# Antibody Fv design against an MbtH domain protein

The target was a bacterial MbtH domain protein.

Target sequence: MNNPFDNESGEFVVLINDEGQHSLWPTFRETPKGWRIAFGEGGRSRAECLGYIEQAWTDIRPLSLRA

Starting Fv, numbered sequentially along its heavy (H:) and light (L:) chains: VH: QVQLVQSGAEVKKPGSSVKVSCKASGGIFSDLDISWVRQAPGQGLEWMGGIILELDVSNYAQKFQGRVTITADESTSTAYMELSSLRSEDTAVYYCARLPGIDIDDPIDVWGQGTTVTVSS VL: QSVLTQPPSVSEAPRQRVTISCSGSSSNIGKYIFNWYQQLPGKAPKLLIYYNNKRASGVSDRFSGSKSGTSASLAISGLQSEDEADYYCAALDLITSRWVFGGGTQLTVL

In silico complex, binder last:
Amino acid sequence: MNNPFDNESGEFVVLINDEGQHSLWPTFRETPKGWRIAFGEGGRSRAECLGYIEQAWTDIRPLSLRA
Amino acid sequence: QVQLVQSGAEVKKPGSSVKVSCKASGGIFSDLDISWVRQAPGQGLEWMGGIILELDVSNYAQKFQGRVTITADESTSTAYMELSSLRSEDTAVYYCARLPGIDIDDPIDVWGQGTTVTVSS
Amino acid sequence: QSVLTQPPSVSEAPRQRVTISCSGSSSNIGKYIFNWYQQLPGKAPKLLIYYNNKRASGVSDRFSGSKSGTSASLAISGLQSEDEADYYCAALDLITSRWVFGGGTQLTVL
Repeated sequence: MNNPFDNESGEFVVLINDEGQHSLWPTFRETPKGWRIAFGEGGRSRAECLGYIEQAWTDIRPLSLRA
Repeated sequence: QVQLVQSGAEVKKPGSSVKVSCKASGGIFSDLDISWVRQAPGQGLEWMGGIILELDVSNYAQKFQGRVTITADESTSTAYMELSSLRSEDTAVYYCARLPGIDIDDPIDVWGQGTTVTVSS
Repeated sequence: QSVLTQPPSVSEAPRQRVTISCSGSSSNIGKYIFNWYQQLPGKAPKLLIYYNNKRASGVSDRFSGSKSGTSASLAISGLQSEDEADYYCAALDLITSRWVFGGGTQLTVL
């Protein structure tokens, strides 16, 4: 397997930025600047992380635009 | 300053394969994520896939899964894209590029000069 | 794979303002960060806007980007003849780490 974002057996976190956007992120890759861990510190399954995103990120508008 | 230099133009027959090279210089090769983007004559840009060089891990657009292979050779600082089972619709200019991603401090935009691949019977 | 829709062409008079839209077709869990590229004839694309609204180095402040949900917009003010080009949005899907390009918009300055 060579695509870490499609690896069902991999370990992931969920990242969040200051606009409330969420991203799936493999644990072996350095956290990008502007993002912090919102869920799964230490690593969780892809399915757990996607489930978190589906429930947590229900309004995709950037927070700065929600007056 | 990172530069990407690609291999020369290719003329291919349908059913064959093409392998385009992309040599990086002026930076640390393993720190790059290299993408491959093609453009058919008179058409738009189309992302084919990319490689995370630090990990030697490739990611492909769904359309190209099974026909494209993206690899790298760290010893020569060169990334490769191989497209198999060529058809006339694959006639295009093929670019390698570094596309800025989700890192807010990463504005690096580098494109190779492009490689023209012509598929004709 | 998601489709990004751009108008095929836009035109506007010199010194005026034009907006080029880029709309995603899906609102599933696929979420986007947008870049914008300018392509002059016979040239490789050049980055204008990255990370939704940040201007690349050396890009005039006449260019600005914005994002709303799965959609993005590029605005060009003070139009000049040198702005005639093709413009592409590109979206990075935050879940799959895959890019998709819009179909491109040909800008004509009348």

All structures and effects on binding were computed by prediction, not measured.

## 1. H:D105->Y + L:T96->V

H:D105 in CDR-H3 had rested against target K33, while L:T96 in CDR-L3 had only grazed target F5. In silico, the pair sharply lowered affinity, and the starting design remained the running best.

The variant could not be placed reliably on the target. Losing an acid beside a lysine may have hurt, but neither change was tested alone.

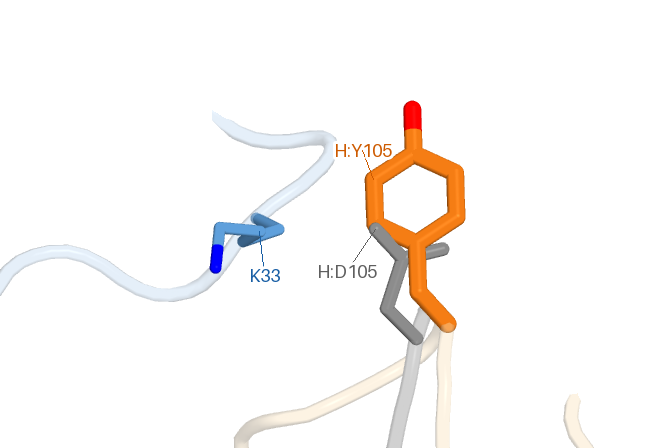
H:D105->Y beside target K33, overlaid on the earlier pose, with the old side chain gray, the new one orange and target residues blue. The close-ups each come from a single predicted structure, whose polar contacts are dashed; the description keeps to bonds found in a majority of the models.

## 2. L:S97->F

The small L:S97 in CDR-L3 had touched target F5. Phenylalanine here favored predicted binding and gave a new running best.

The ring kept the F5 contact and also reached target W25, probably filling space between these aromatic residues that serine had left open.

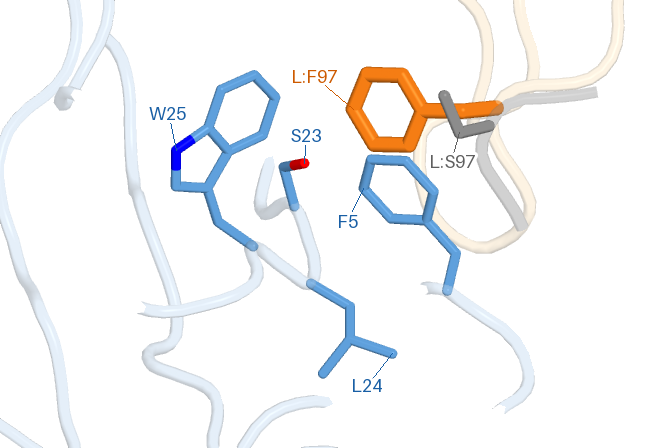
L:S97->F with target F5, S23, L24 and W25.

## 3. H:D103->E

H:D103 in CDR-H3 had lain against target P32 and K33, hydrogen bonding to the K33 backbone. The variant was predicted to bind more loosely and was dropped.

Glutamate made no lasting contact. The backbone hydrogen bond from H:I104 to K33 also disappeared, as did the H:D105 contact with K33 and the L:Y51 hydrogen bond to target W35. One extra methylene apparently unsettled the loop despite the unchanged charge.

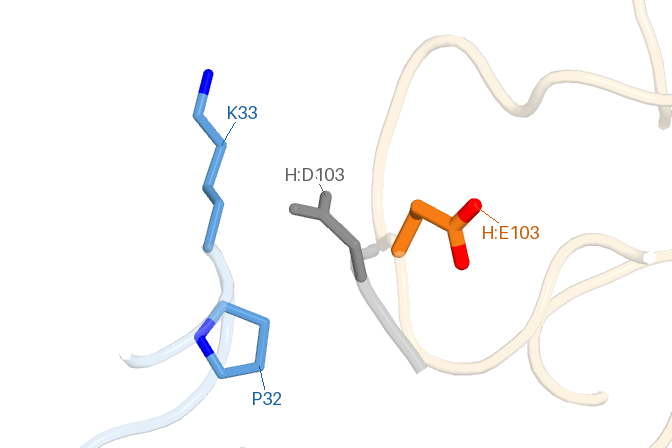
H:D103->E with target P32 and K33.

## 4. L:Y51->F

L:Y51 in CDR-L2 had hydrogen bonded to target N17 and W35 and leaned on W35. In silico, the change left affinity about the same, and tyrosine stayed.

Phenylalanine lost the hydrogen bonds but kept the W35 contact, suggesting that the hydroxyl added little net benefit.

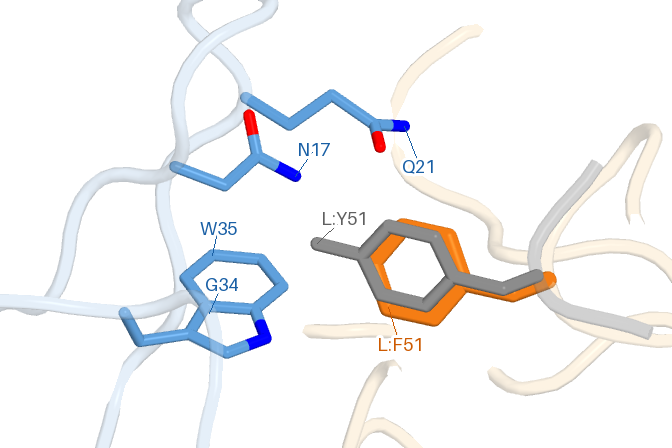
L:Y51->F with target N17, Q21, G34 and W35.

## 5. H:N59->R + L:I33->Y + L:R98->I

H:N59 in CDR-H2 had hydrogen bonded to target N3, and L:R98 in CDR-L3 had formed a salt bridge with target D6. L:I33 in CDR-L1 had brushed target N17, Q21 and W35. Together, the changes disfavored predicted binding and were not kept.

H:R59 touched N3 without a hydrogen bond, L:I98 only skimmed N3, and L:Y33 only skimmed Q21. L:Y51 also lost its bond to W35. Giving up polar pairings at the target's N-terminus was a plausible cost, though it was not isolated.

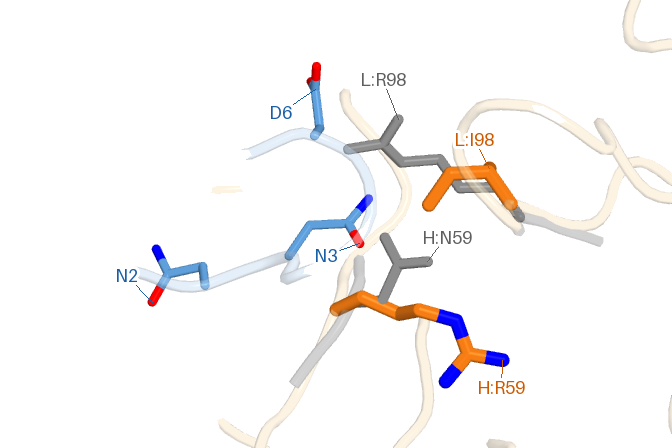
H:N59->R + L:R98->I with target N2, N3 and D6.

## 6. H:I102->M + H:D105->E

In CDR-H3, H:I102 had nestled against target W25, P32 and W35, with a backbone hydrogen bond to W35, while H:D105 had touched target K33. This variant was predicted to bind more tightly and became the running best.

Methionine kept those contacts and extended to target S23, and glutamate formed a salt bridge with K33. H:D103 lost its P32 contact and its bond to the K33 backbone. Either the flexible methionine's fit or the new ion pair could have explained the gain.

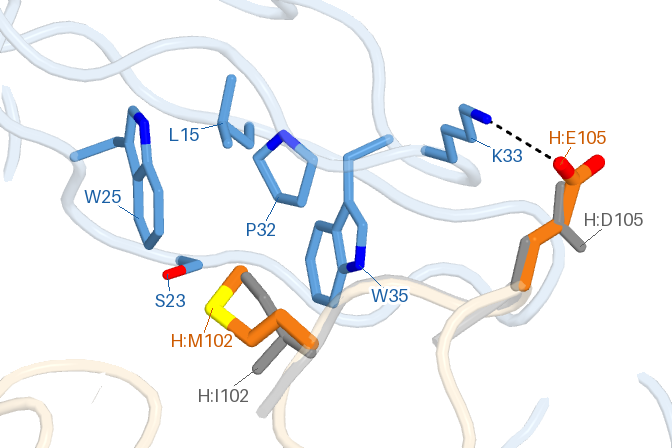
H:I102->M + H:D105->E with target S23, W25, P32, K33 and W35.

## 7. H:E105->D + L:N53->S

H:E105 had held the salt bridge to target K33, whereas L:N53 in CDR-L2 had made no persistent target contact. In silico, the pair raised affinity, and both changes were carried forward.

The restored aspartate touched K33 without a salt bridge, so that bridge appeared dispensable. L:S53 stayed clear of the target, but neighboring L:N52 gained a hydrogen bond to target E19. An indirect adjustment of CDR-L2 may have helped.

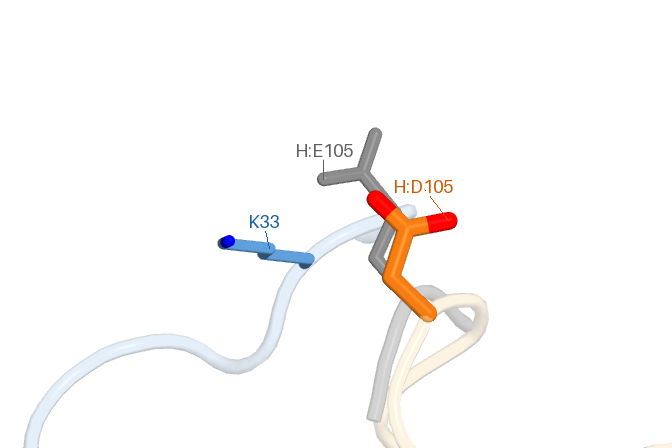
H:E105->D beside target K33.

## 8. L:L94->Y

L:L94 in CDR-L3 had sat against target Q21, H22, S23 and W35, its backbone hydrogen bonding to S23 and the L24 backbone. Tyrosine strongly disfavored predicted binding and was rejected.

No dependable pose emerged. The larger ring probably could not fit where the loop ran so close to the target strand.

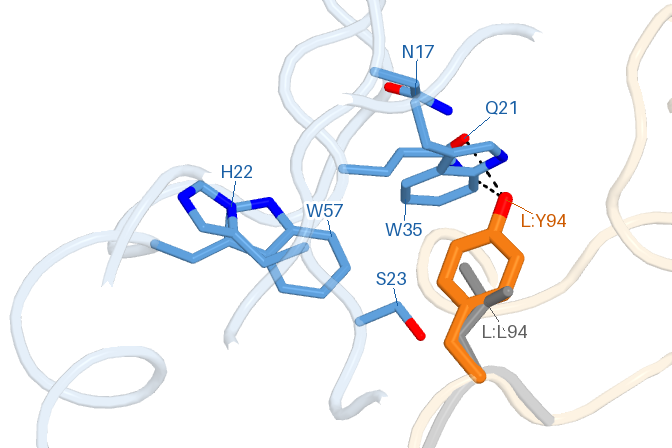
L:L94->Y with target Q21, H22, S23 and W35.

## 9. L:L94->E

This round replaced the same leucine, lodged between the target's Q21–L24 strand and W35, with an acid. The variant was predicted to bind far more loosely, so leucine stayed.

Glutamate retained only the contact and backbone hydrogen bond with S23, and L:N52 lost its bond to target E19. Taken with round 8, this suggested a site needing both leucine's compact shape and its nonpolar surface.

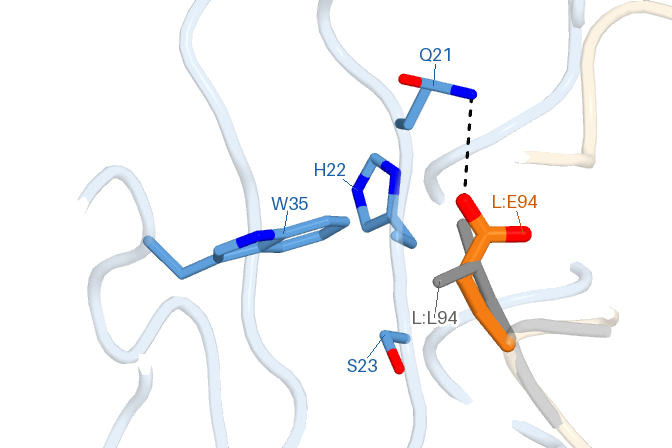
L:L94->E with target Q21, H22, S23 and W35.

## 10. H:V57->D + L:I95->S + L:F97->S

H:V57 in CDR-H2 had touched target P4. In CDR-L3, L:I95 had covered target L24, L50 and I53, and L:F97 had met F5 and W25. In silico, the combination greatly lowered affinity and was discarded.

The binder shifted, with H:D57 touching target F12 and forming a salt bridge with R46. Both serines made only glancing contacts, H:N59 left target N3, and H:I52 moved from target R29 to F12 and F28. The new pairings probably could not offset so much lost hydrophobic contact.

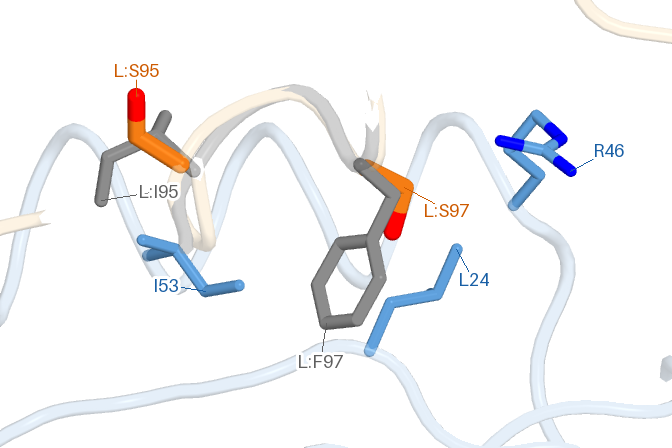
L:I95->S + L:F97->S with target L24, R46 and I53, the old binder overlaid on the new pose.

## 11. L:I33->V

In the running best, L:I33 in CDR-L1 had pressed against target W35. Valine disfavored predicted binding and was not adopted.

It only grazed Q21 and W35, and the L:G30 backbone lost its hydrogen bond to target Q21. Isoleucine's extra carbon seemed to supply the reach that held this loop in place.

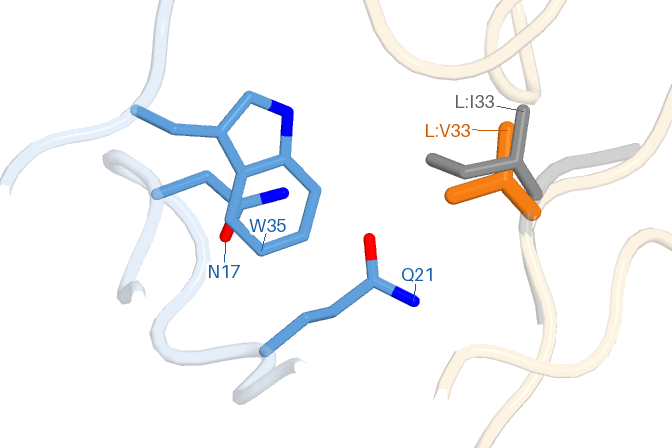
L:I33->V with target N17, Q21 and W35.

## 12. L:I33->W + L:I95->L

L:I33 had contacted target W35, and L:I95 had spanned target L24, L50 and I53. The variant was predicted to bind much more loosely, leaving the running best unchanged.

Tryptophan still met W35, but leucine kept only L50. Hydrogen bonds from L:G30 to Q21 and L:Y51 to W35 vanished, as did the H:D105 contact with K33, although H:D103 regained its earlier contacts. Both replacements were hydrophobic, so shape was the likely problem, at either position or both.

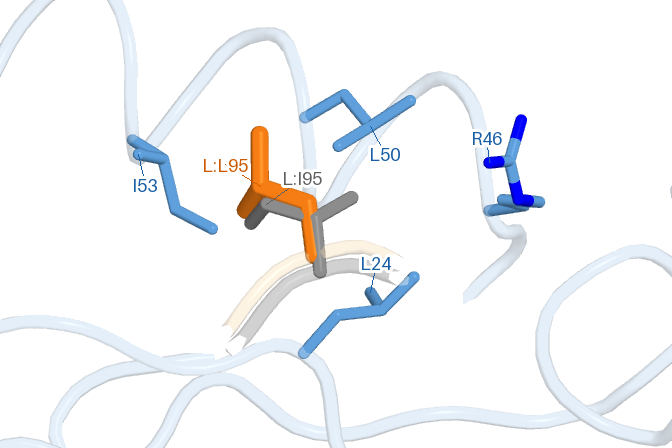
L:I95->L with target L24, R46, L50 and I53.

## 13. L:K31->V + L:Y51->L + L:L94->Y

L:K31 in CDR-L1 had lain along target W57, L:Y51 had hydrogen bonded to N17 and W35, and L:L94 had gripped the Q21–L24 strand. In silico, the trio sharply lowered affinity and was set aside.

In a displaced pose, L:V31 brushed target I53, the L:L51 backbone bonded to Q21, and L:Y94 touched only S23. H:I104 and H:D105 no longer lay against target K33. Given round 8, L:L94->Y may have been enough to cause the loss.

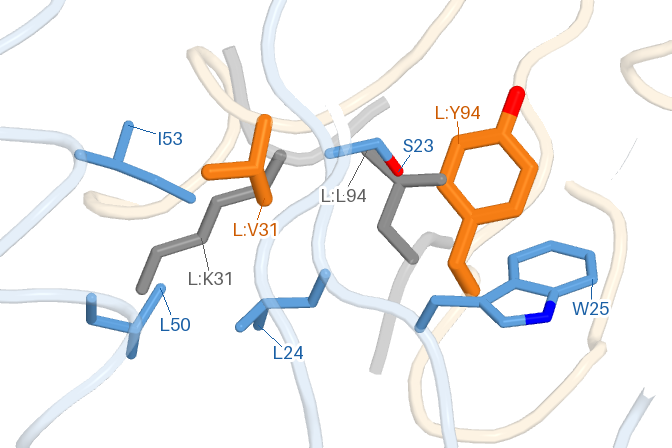
L:L94->Y + L:K31->V with target S23, L24, W25, L50 and I53, the old binder overlaid on the new pose.

## 14. H:L99->F + L:K31->R + L:F97->Y

H:L99 in CDR-H3 had made no stable target contact. L:K31 had touched target W57, and L:F97 had met F5 and W25. These changes favored predicted binding, and all entered the running best.

H:F99 stayed off the target, and L:R31 kept the W57 contact. L:Y97 preserved the aromatic contacts and added a hydrogen bond to target R29. That bond was the most visible explanation, but the other changes may have contributed.

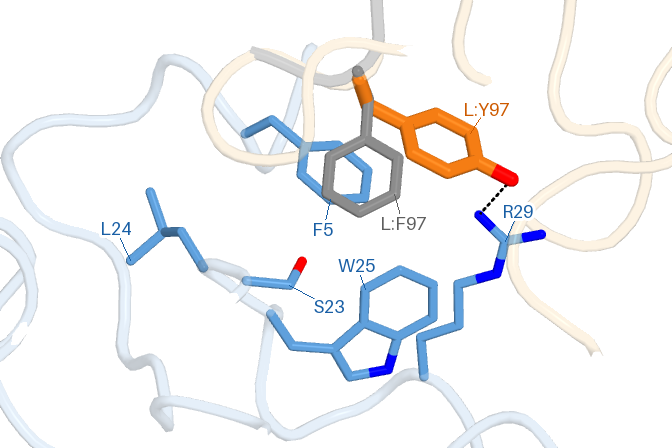
L:F97->Y with target F5, W25 and R29.

## 15. H:L55->K + L:Y97->D

H:L55 in CDR-H2 had rested on target F28, while L:Y97 had engaged F5, W25 and R29. The variant was predicted to bind far more loosely and was not kept.

It yielded no trustworthy pose. Both changes put a charge against aromatic target surface, which probably cost hydrophobic contact, though their effects could not be separated.

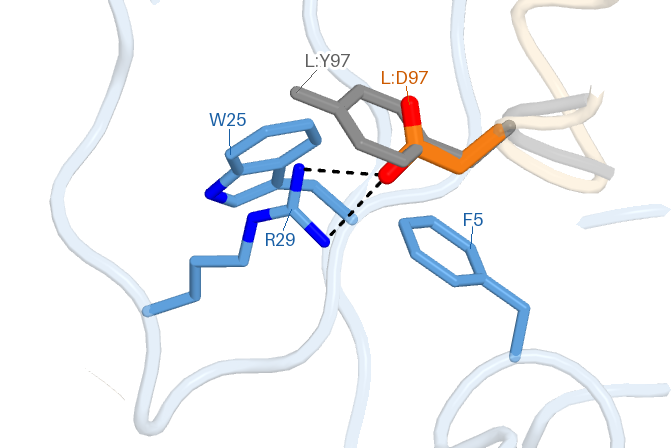
L:Y97->D with target F5, W25 and R29.

## Final design

The overall best came from round 14 and carried H:L99->F + H:I102->M + L:K31->R + L:N53->S + L:S97->Y. Its predicted binding was far better than that of the starting design, and its interface was modelled with confidence.

Final sequence: VH: QVQLVQSGAEVKKPGSSVKVSCKASGGIFSDLDISWVRQAPGQGLEWMGGIILELDVSNYAQKFQGRVTITADESTSTAYMELSSLRSEDTAVYYCARFPGMDIDDPIDVWGQGTTVTVSS VL: QSVLTQPPSVSEAPRQRVTISCSGSSSNIGRYIFNWYQQLPGKAPKLLIYYNSKRASGVSDRFSGSKSGTSASLAISGLQSEDEADYYCAALDLITYRWVFGGGTQLTVL

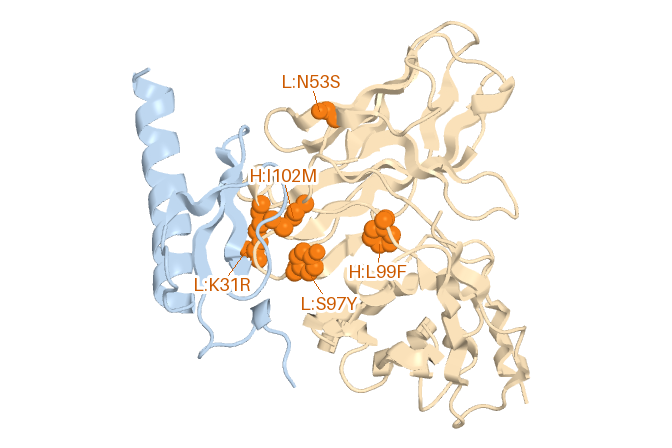
The final complex, with the target pale blue, the binder pale orange and side chains that differ from the start as orange spheres.

## What this target wants

The predictions favored closely fitted nonpolar side chains around target W25 and W35 and the neighboring strand. The clearest preferences were leucine at L:94, isoleucine at L:33, and an aromatic ring at L:97 against F5 and W25, where tyrosine also reached R29. Evidence from combined changes supported methionine at H:102, isoleucine at L:95 against L24 and L50, and leucine at H:55 against F28.

Around that core, the best model kept backbone hydrogen bonds from L:L94, H:M102 and H:I104. It also paired H:D33 with target R29, L:R98 with D6, and H:N59 with N3. Aspartate was preferred to glutamate at H:103, while L:51 tolerated either tyrosine or phenylalanine.

The predictions argued against bulk or charge at L:94, shortening L:I33 and lengthening H:D103. Combinations that put small polar or charged residues on the hydrophobic patches also fared badly, even when they created a new salt bridge.